Student: The target is the flagellar export chaperone FliS from Pseudomaricurvus: MKGPELYRQIDLKAKVYSASPHQLIALMYEGVLTSLAEARQAMESNQLSAKGQHITKAITILSGLRESLDLSIESDFPHNLDNLYDYMQRRLLQASTEMDVSMIEEVSELLLVVKSGWDQIKPQRPESR

The starting binder is a nanobody: EVQLVESGGGLVQPGGSLRLSCAASDYISSFYLLGWYRQAPGKGREFVAAILRRDITLYADSVKGRFTISRDNSKNTVYLQMNSLRAEDTAVYYCAAGERITSDKRYWGQGTQVTVSS

In silico complex, binder last:
Amino acid sequence: MKGPELYRQIDLKAKVYSASPHQLIALMYEGVLTSLAEARQAMESNQLSAKGQHITKAITILSGLRESLDLSIESDFPHNLDNLYDYMQRRLLQASTEMDVSMIEEVSELLLVVKSGWDQIKPQRPESR
Amino acid sequence: EVQLVESGGGLVQPGGSLRLSCAASDYISSFYLLGWYRQAPGKGREFVAAILRRDITLYADSVKGRFTISRDNSKNTVYLQMNSLRAEDTAVYYCAAGERITSDKRYWGQGTQVTVSS
Repeated sequence: MKGPELYRQIDLKAKVYSASPHQLIALMYEGVLTSLAEARQAMESNQLSAKGQHITKAITILSGLRESLDLSIESDFPHNLDNLYDYMQRRLLQASTEMDVSMIEEVSELLLVVKSGWDQIKPQRPESR
Repeated sequence: EVQLVESGGGLVQPGGSLRLSCAASDYISSFYLLGWYRQAPGKGREFVAAILRRDITLYADSVKGRFTISRDNSKNTVYLQMNSLRAEDTAVYYCAAGERITSDKRYWGQGTQVTVSS
């Protein structure tokens, strides 16, 4: 069987969450990952101006992700995630200064772990019916 | 209480352009999220575009490259420039504001009709 169940879950998620915060956060993760891939490519091609623009975009989106956290929750998790985003931002600045692609790859791997956890959050089922 | 008032909707031919405006009764700089959603008859409300703090812009895949969201804090107004309009863009467009991206406190305007004639 092809993945019709996966397709239905994706379609349901998109429909149920089309106006939800989950979709907006997912778009922000994709935006960071895209900017990092573009920065890596610019570094490998020695395009300093483009590299700087892509790193700046990634850092800016990470600031948006940090601002989306609810730090008033009585739990370590939002604070740990905020610290991780802060680390990513500092690492990307260092990667840009040193022209070090491995630091971009490190941040990308960390962000993929966070995104995987976010993508696994199940949609809230409709009440009736 | 925050009031959002949309304007700029109307009838337009395919390929045409419209600019939607959303005037807010409170400072738009106090919101993390300002955005546009739309609802076609018989469908759920879907995300179109958002502008966040630090001018981060987000777009649904269906409108990327055709729509541009912007804001003017001095006029307390959010804009949606819609170019290359298609029949599929026909919907009621709602302005939205939120204190956080994940906030359940979401304010909505009354909606403005956009009709792309086929």

Where do they meet?

Tutor: On a largely helical patch. Binding effects here come from computed structures, and neither structures nor outcomes are measured. With each chain numbered sequentially, binder L33, F47, L52, L58 and I101 cover a hydrophobic surface around target L24, L27 and M28. Binder I56 lies against target T60 and I61, while binder R54 and R100 form salt bridges with target E67 and D70, respectively.

Student: The first round is G98A/T102I/R106Y, all in CDR3. G98 has no steady contact, T102 rests on target P21, and R106 grazes it. Will the target be bound less tightly?

Tutor: No, far more tightly, by prediction, so all three swaps carry forward. The pose shifts: I102 meets target K13, Y106 brushes target P21 and L24, and A98 still has no steady partner. Binder Y37 gains a hydrogen bond to target S20. A less polar loop may suit this surface, but no single swap can claim the credit.

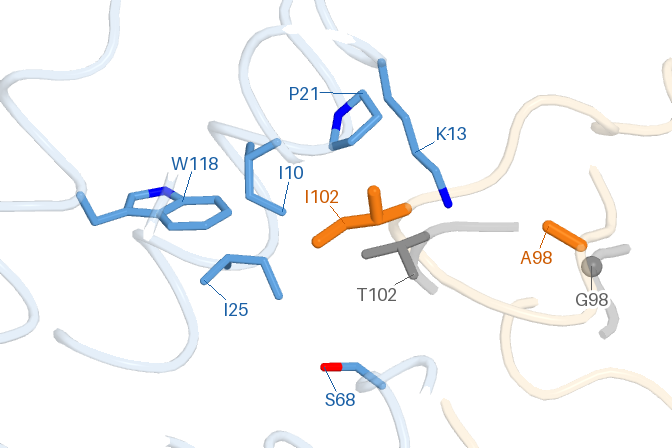
T102I and G98A near target K13, P21 and I25, with old side chains gray, new ones orange and target residues blue. Throughout, dashed lines are the polar contacts of just the one model drawn; the text goes by what most predictions agree on, which may be fewer bonds.

Student: Next is D104N/K105N in CDR3. D104 leans on target Y17, and K105 has no lasting contact. Would this variant lose grip?

Tutor: Yes, its predicted grip loosens greatly against the best design so far. N104 only skims target V16 and Y17, N105 finds no partner, and binder Y37 loses target S20. The two charges may help shape the loop, though the contacts leave that open.

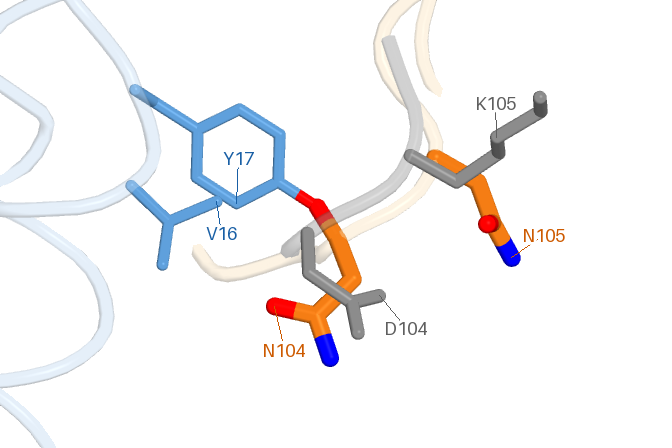
D104N and K105N with target V16 and Y17.

Student: R54 in CDR2 touches target T60 and S63 and pairs with E67, while Y106 has only light contacts. Does R54L/Y106R favour binding or disfavour it?

Tutor: It strongly disfavours predicted binding, and no reliable pose emerges. Leucine cannot pair with glutamate, and arginine undoes an earlier swap. Either could contribute.

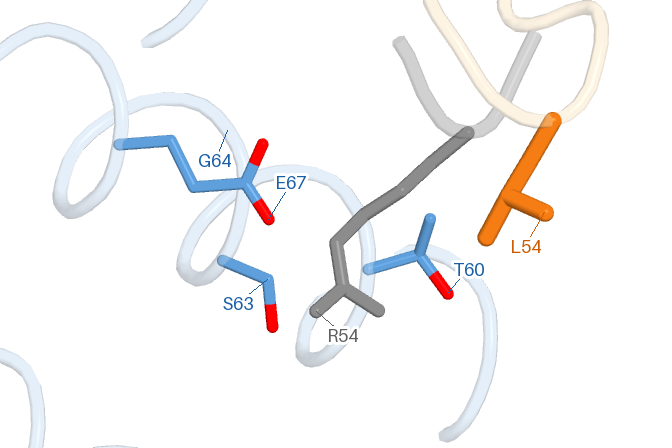
R54L with target T60, S63, G64 and E67.

Student: Then Y32K/R54L/D104T. Y32 in CDR1 packs against target E67 and hydrogen-bonds to the target's G64 backbone; R54 and D104 sit as before. Does this strengthen or weaken the complex?

Tutor: It weakens the modelled complex. The pose moves, with K32 just reaching target E67, L54 keeping only target T60, and T104 grazing target V16. Binder R53 takes up a salt bridge with E67, but binder I101 leaves target P21 and I25. Lost polar bonds and disturbed packing may both cost something.

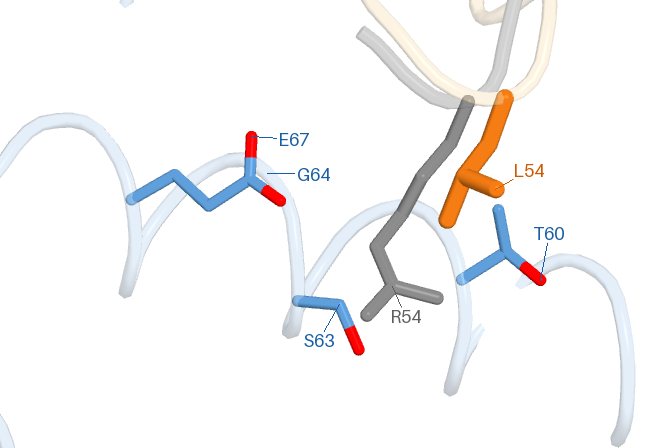
R54L beside target T60, S63, G64 and E67.

Student: I56 in CDR2 covers target T60 and I61, and I101 in CDR3 covers target P21, L24 and I25. What is expected of I56V/I101V?

Tutor: Binding is likely much impaired relative to the best design so far, with no trustworthy placement. Each valine is a carbon shorter, so the hydrophobic fit may depend on isoleucine's reach at one or both positions.

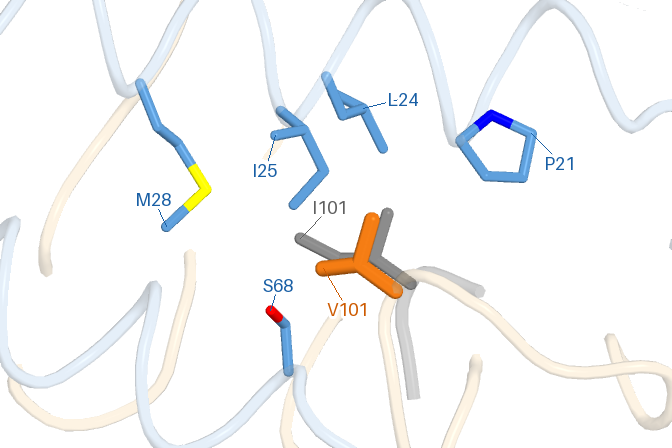
I101V with target P21, L24, I25 and M28.

Student: R54G/I102T changes the arginine paired with target E67 and the isoleucine against target K13. Will the target be held less tightly?

Tutor: Yes, far less tightly in the prediction, which settles on no clear arrangement. Glycine offers E67 no side chain and makes the loop more flexible, while threonine reduces hydrophobic surface. Their effects cannot be separated.

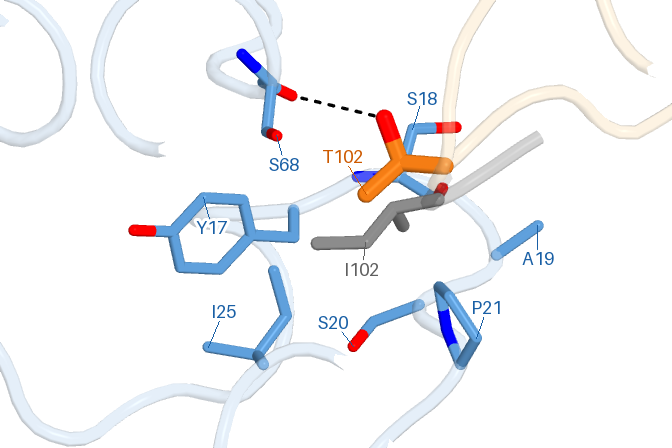
I102T with target residues including P21, I25 and S68.

Student: In CDR3, R100 forms its salt bridge with target D70, and S103 brushes target Y17. Would R100D/S103N lose grip?

Tutor: Yes, the computed grip loosens sharply, and the pose is uncertain. Aspartate would face another negative charge at D70, so repulsion is plausible, although S103N may contribute.

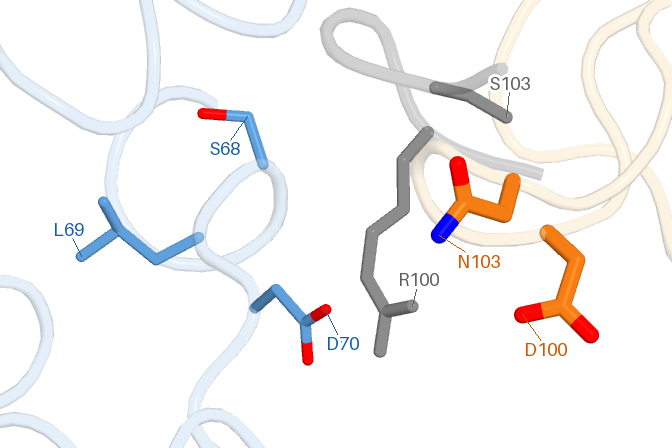
R100D and S103N, laid onto the earlier design's pose, near target S68, L69 and D70.

Student: Now Y32S/L33M in CDR1. Y32 contacts target G64 and E67, and L33 only just reaches target L24. Is binding favoured or disfavoured?

Tutor: Favoured, by prediction, making this the best design so far. S32 has no steady contact, but M33 settles against target L24. Binder I101 gains target M28, binder I102 gains target I25, and binder Y37 trades target S20 for A19. Methionine's flexible reach, perhaps with room freed by serine, may improve hydrophobic packing enough to offset lost hydrogen bonds.

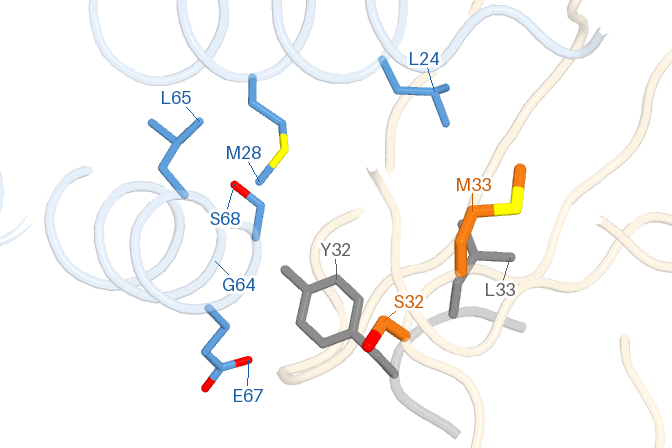
Y32S and L33M with target L24, M28, G64 and E67.

Student: R53F/R54M/L58I is all in CDR2. R53 grazes target E67, R54 pairs with it, and L58 spans target L24, L27 and M28. Is the complex stronger or weaker?

Tutor: It is predicted to be much weaker, without a dependable pose. Both arginines near E67 become nonpolar, which may leave that acid short of partners. Isoleucine also branches closer to the backbone than leucine and may fit differently.

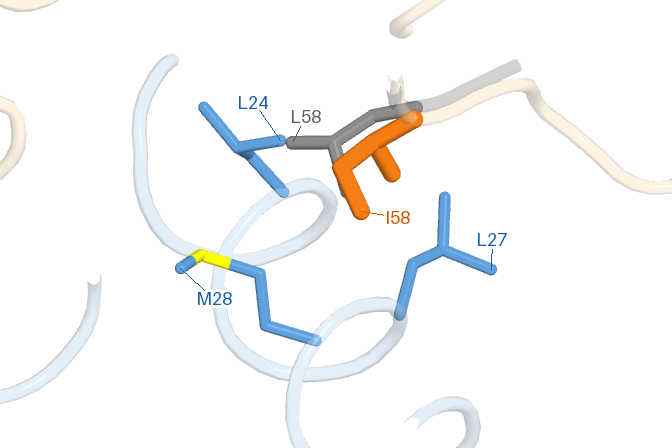
L58I with target L24, L27 and M28.

Student: I56 still lies on target T60 and I61, and Y106 now rests on target A19. What is the outlook for I56L/Y106V?

Tutor: Binding is likely far poorer than for the best design so far, and the binder cannot be placed with confidence. Both replacements are hydrophobic, so shape may matter: leucine moves a branch, and valine lacks tyrosine's broad ring.

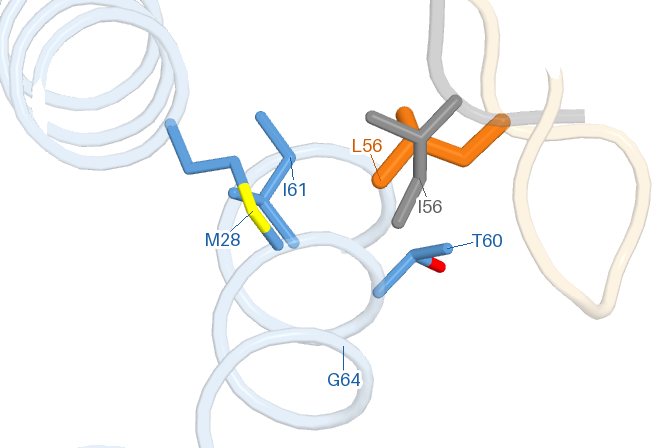
I56L with target M28, T60, I61 and G64.

Student: Consider L52F/R54Q/Y106R. L52 in CDR2 touches target M28, R54 pairs with target E67, and Y106 touches target A19. Will binding be less tight?

Tutor: Yes, much less tight as modelled, with the pose unresolved. Phenylalanine might crowd M28, glutamine gives up a charge, and arginine brings one beside a nonpolar residue. Which matters most is unclear.

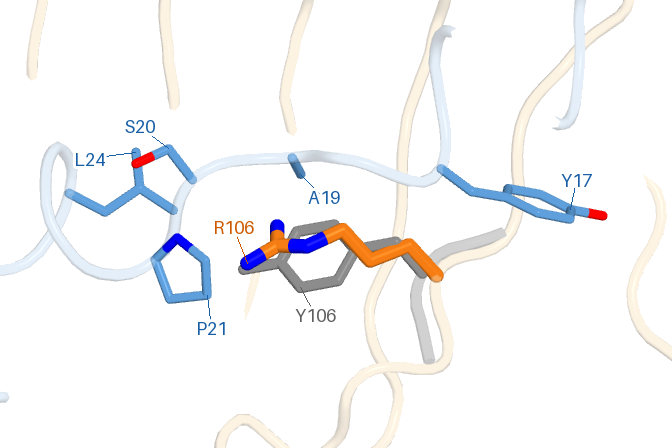
Y106R, overlaid on the earlier design's pose, near target A19, P21 and L24.

Student: I56T/I101A/Y106N alters the contacts with target T60 and I61, with target L24, I25 and M28, and with target A19, respectively. Would it lose grip?

Tutor: Yes, its expected grip is far looser, and no convincing complex forms in the prediction. All three side chains shrink, probably removing too much nonpolar packing.

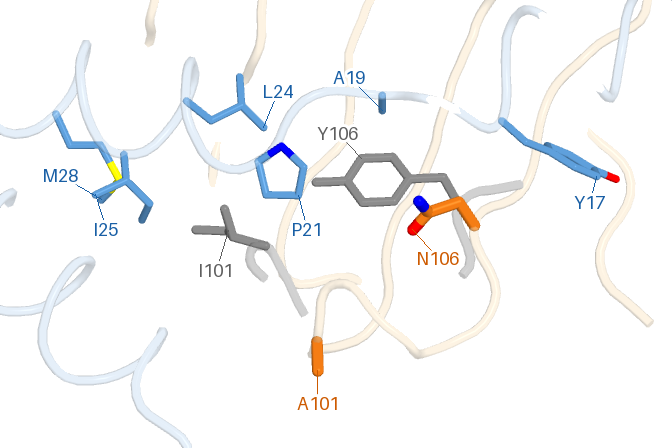
I101A and Y106N, placed on the earlier design's pose, with target A19, L24, I25 and M28.

Student: M33 sits on target L24, and Y106 on target A19. Does M33L/Y106K favour binding or disfavour it?

Tutor: The prediction strongly disfavours it and leaves the pose in doubt. Leucine at 33 was compatible with earlier poses, which casts suspicion on lysine replacing the ring, but those designs also had Y32.

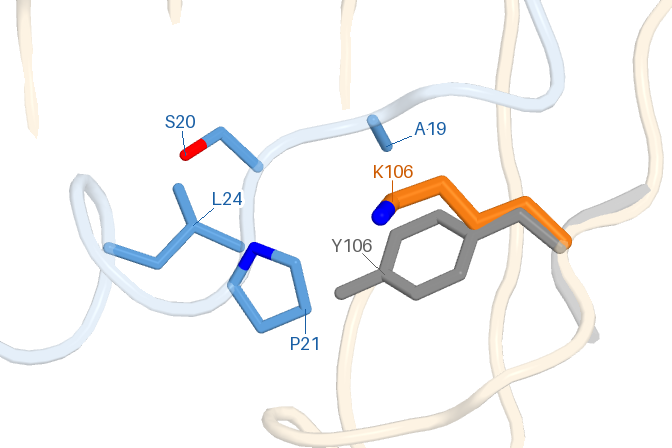
Y106K, superimposed on the earlier design's pose, near target A19, P21 and L24.

Student: What about M33L/I56Y/L58W? M33 touches target L24, I56 target T60 and I61, and L58 target L27 and M28 as well as L24. Is the complex strengthened or weakened?

Tutor: Greatly weakened, as computed, with no credible pose. Two large rings may overcrowd a surface that aliphatic side chains already fit, and M33L could add to the loss.

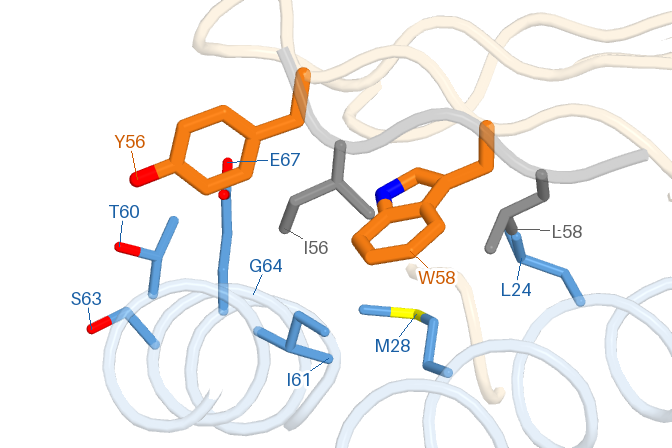
L58W and I56Y with target L24, M28, T60 and I61.

Student: Then R54Q/T57E in CDR2. R54 touches target T60 and S63 and pairs with E67, while T57 has no steady contact. What is the expected outcome?

Tutor: Binding is likely improved over the best design so far, and both swaps are kept. Q54 touches target T60 and hydrogen-bonds to E67, while E57 has no steady partner. Binder S32 now meets E67, and binder R100 gains target S68 and a hydrogen bond to the target's L69 backbone, though binder L58 loses target L24. A neutral donor seems sufficient at 54, perhaps because binder R53 supplies a salt bridge to E67. R54Q also appeared in a variant that fared badly, so its companions matter, and it cannot be credited alone.

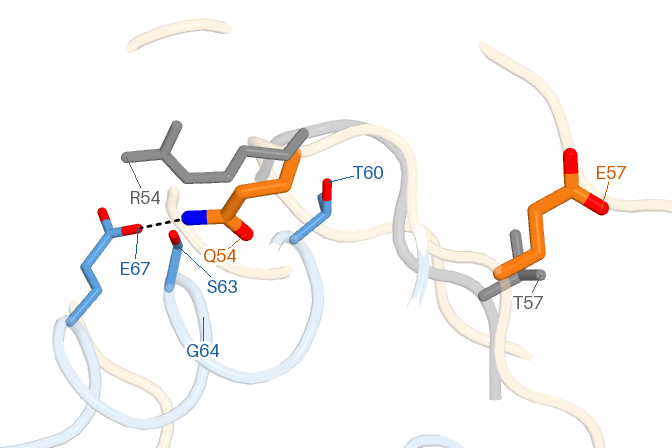
R54Q and T57E with target T60, S63, G64 and E67.

Student: Which design comes out best overall?

Tutor: The one carrying Y32S/L33M/R54Q/T57E/G98A/T102I/R106Y, with a confidently modelled interface and far better predicted binding than the start: EVQLVESGGGLVQPGGSLRLSCAASDYISSFSMLGWYRQAPGKGREFVAAILRQDIELYADSVKGRFTISRDNSKNTVYLQMNSLRAEDTAVYYCAAAERIISDKYYWGQGTQVTVSS

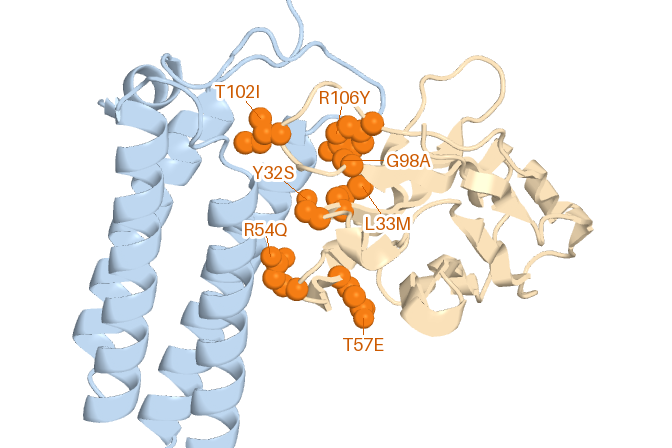
The whole final complex, with the target pale blue, the binder pale orange and side chains that differ from the start as orange spheres.

Student: So what does this target want from a binder?

Tutor: The predictions favour closely fitted hydrophobic side chains over target L24, I25, L27 and M28, supplied by binder M33, F47, L52, L58, I101 and I102, with binder I56 against target T60 and I61. Aromatic binder residues Y37, Y106 and W108 cover target A19. The acidic edge suits polar partners: binder R53 and Q54 for target E67, and binder R100 along target S68 to D70.

They argue against shrinking binder I56 and I101, putting large rings at 52, 56 or 58, replacing Y106 with small or charged residues, making 54 nonpolar, or placing an acid at 100. Since swaps always came in groups, these are leanings drawn from combinations, with no position tested alone.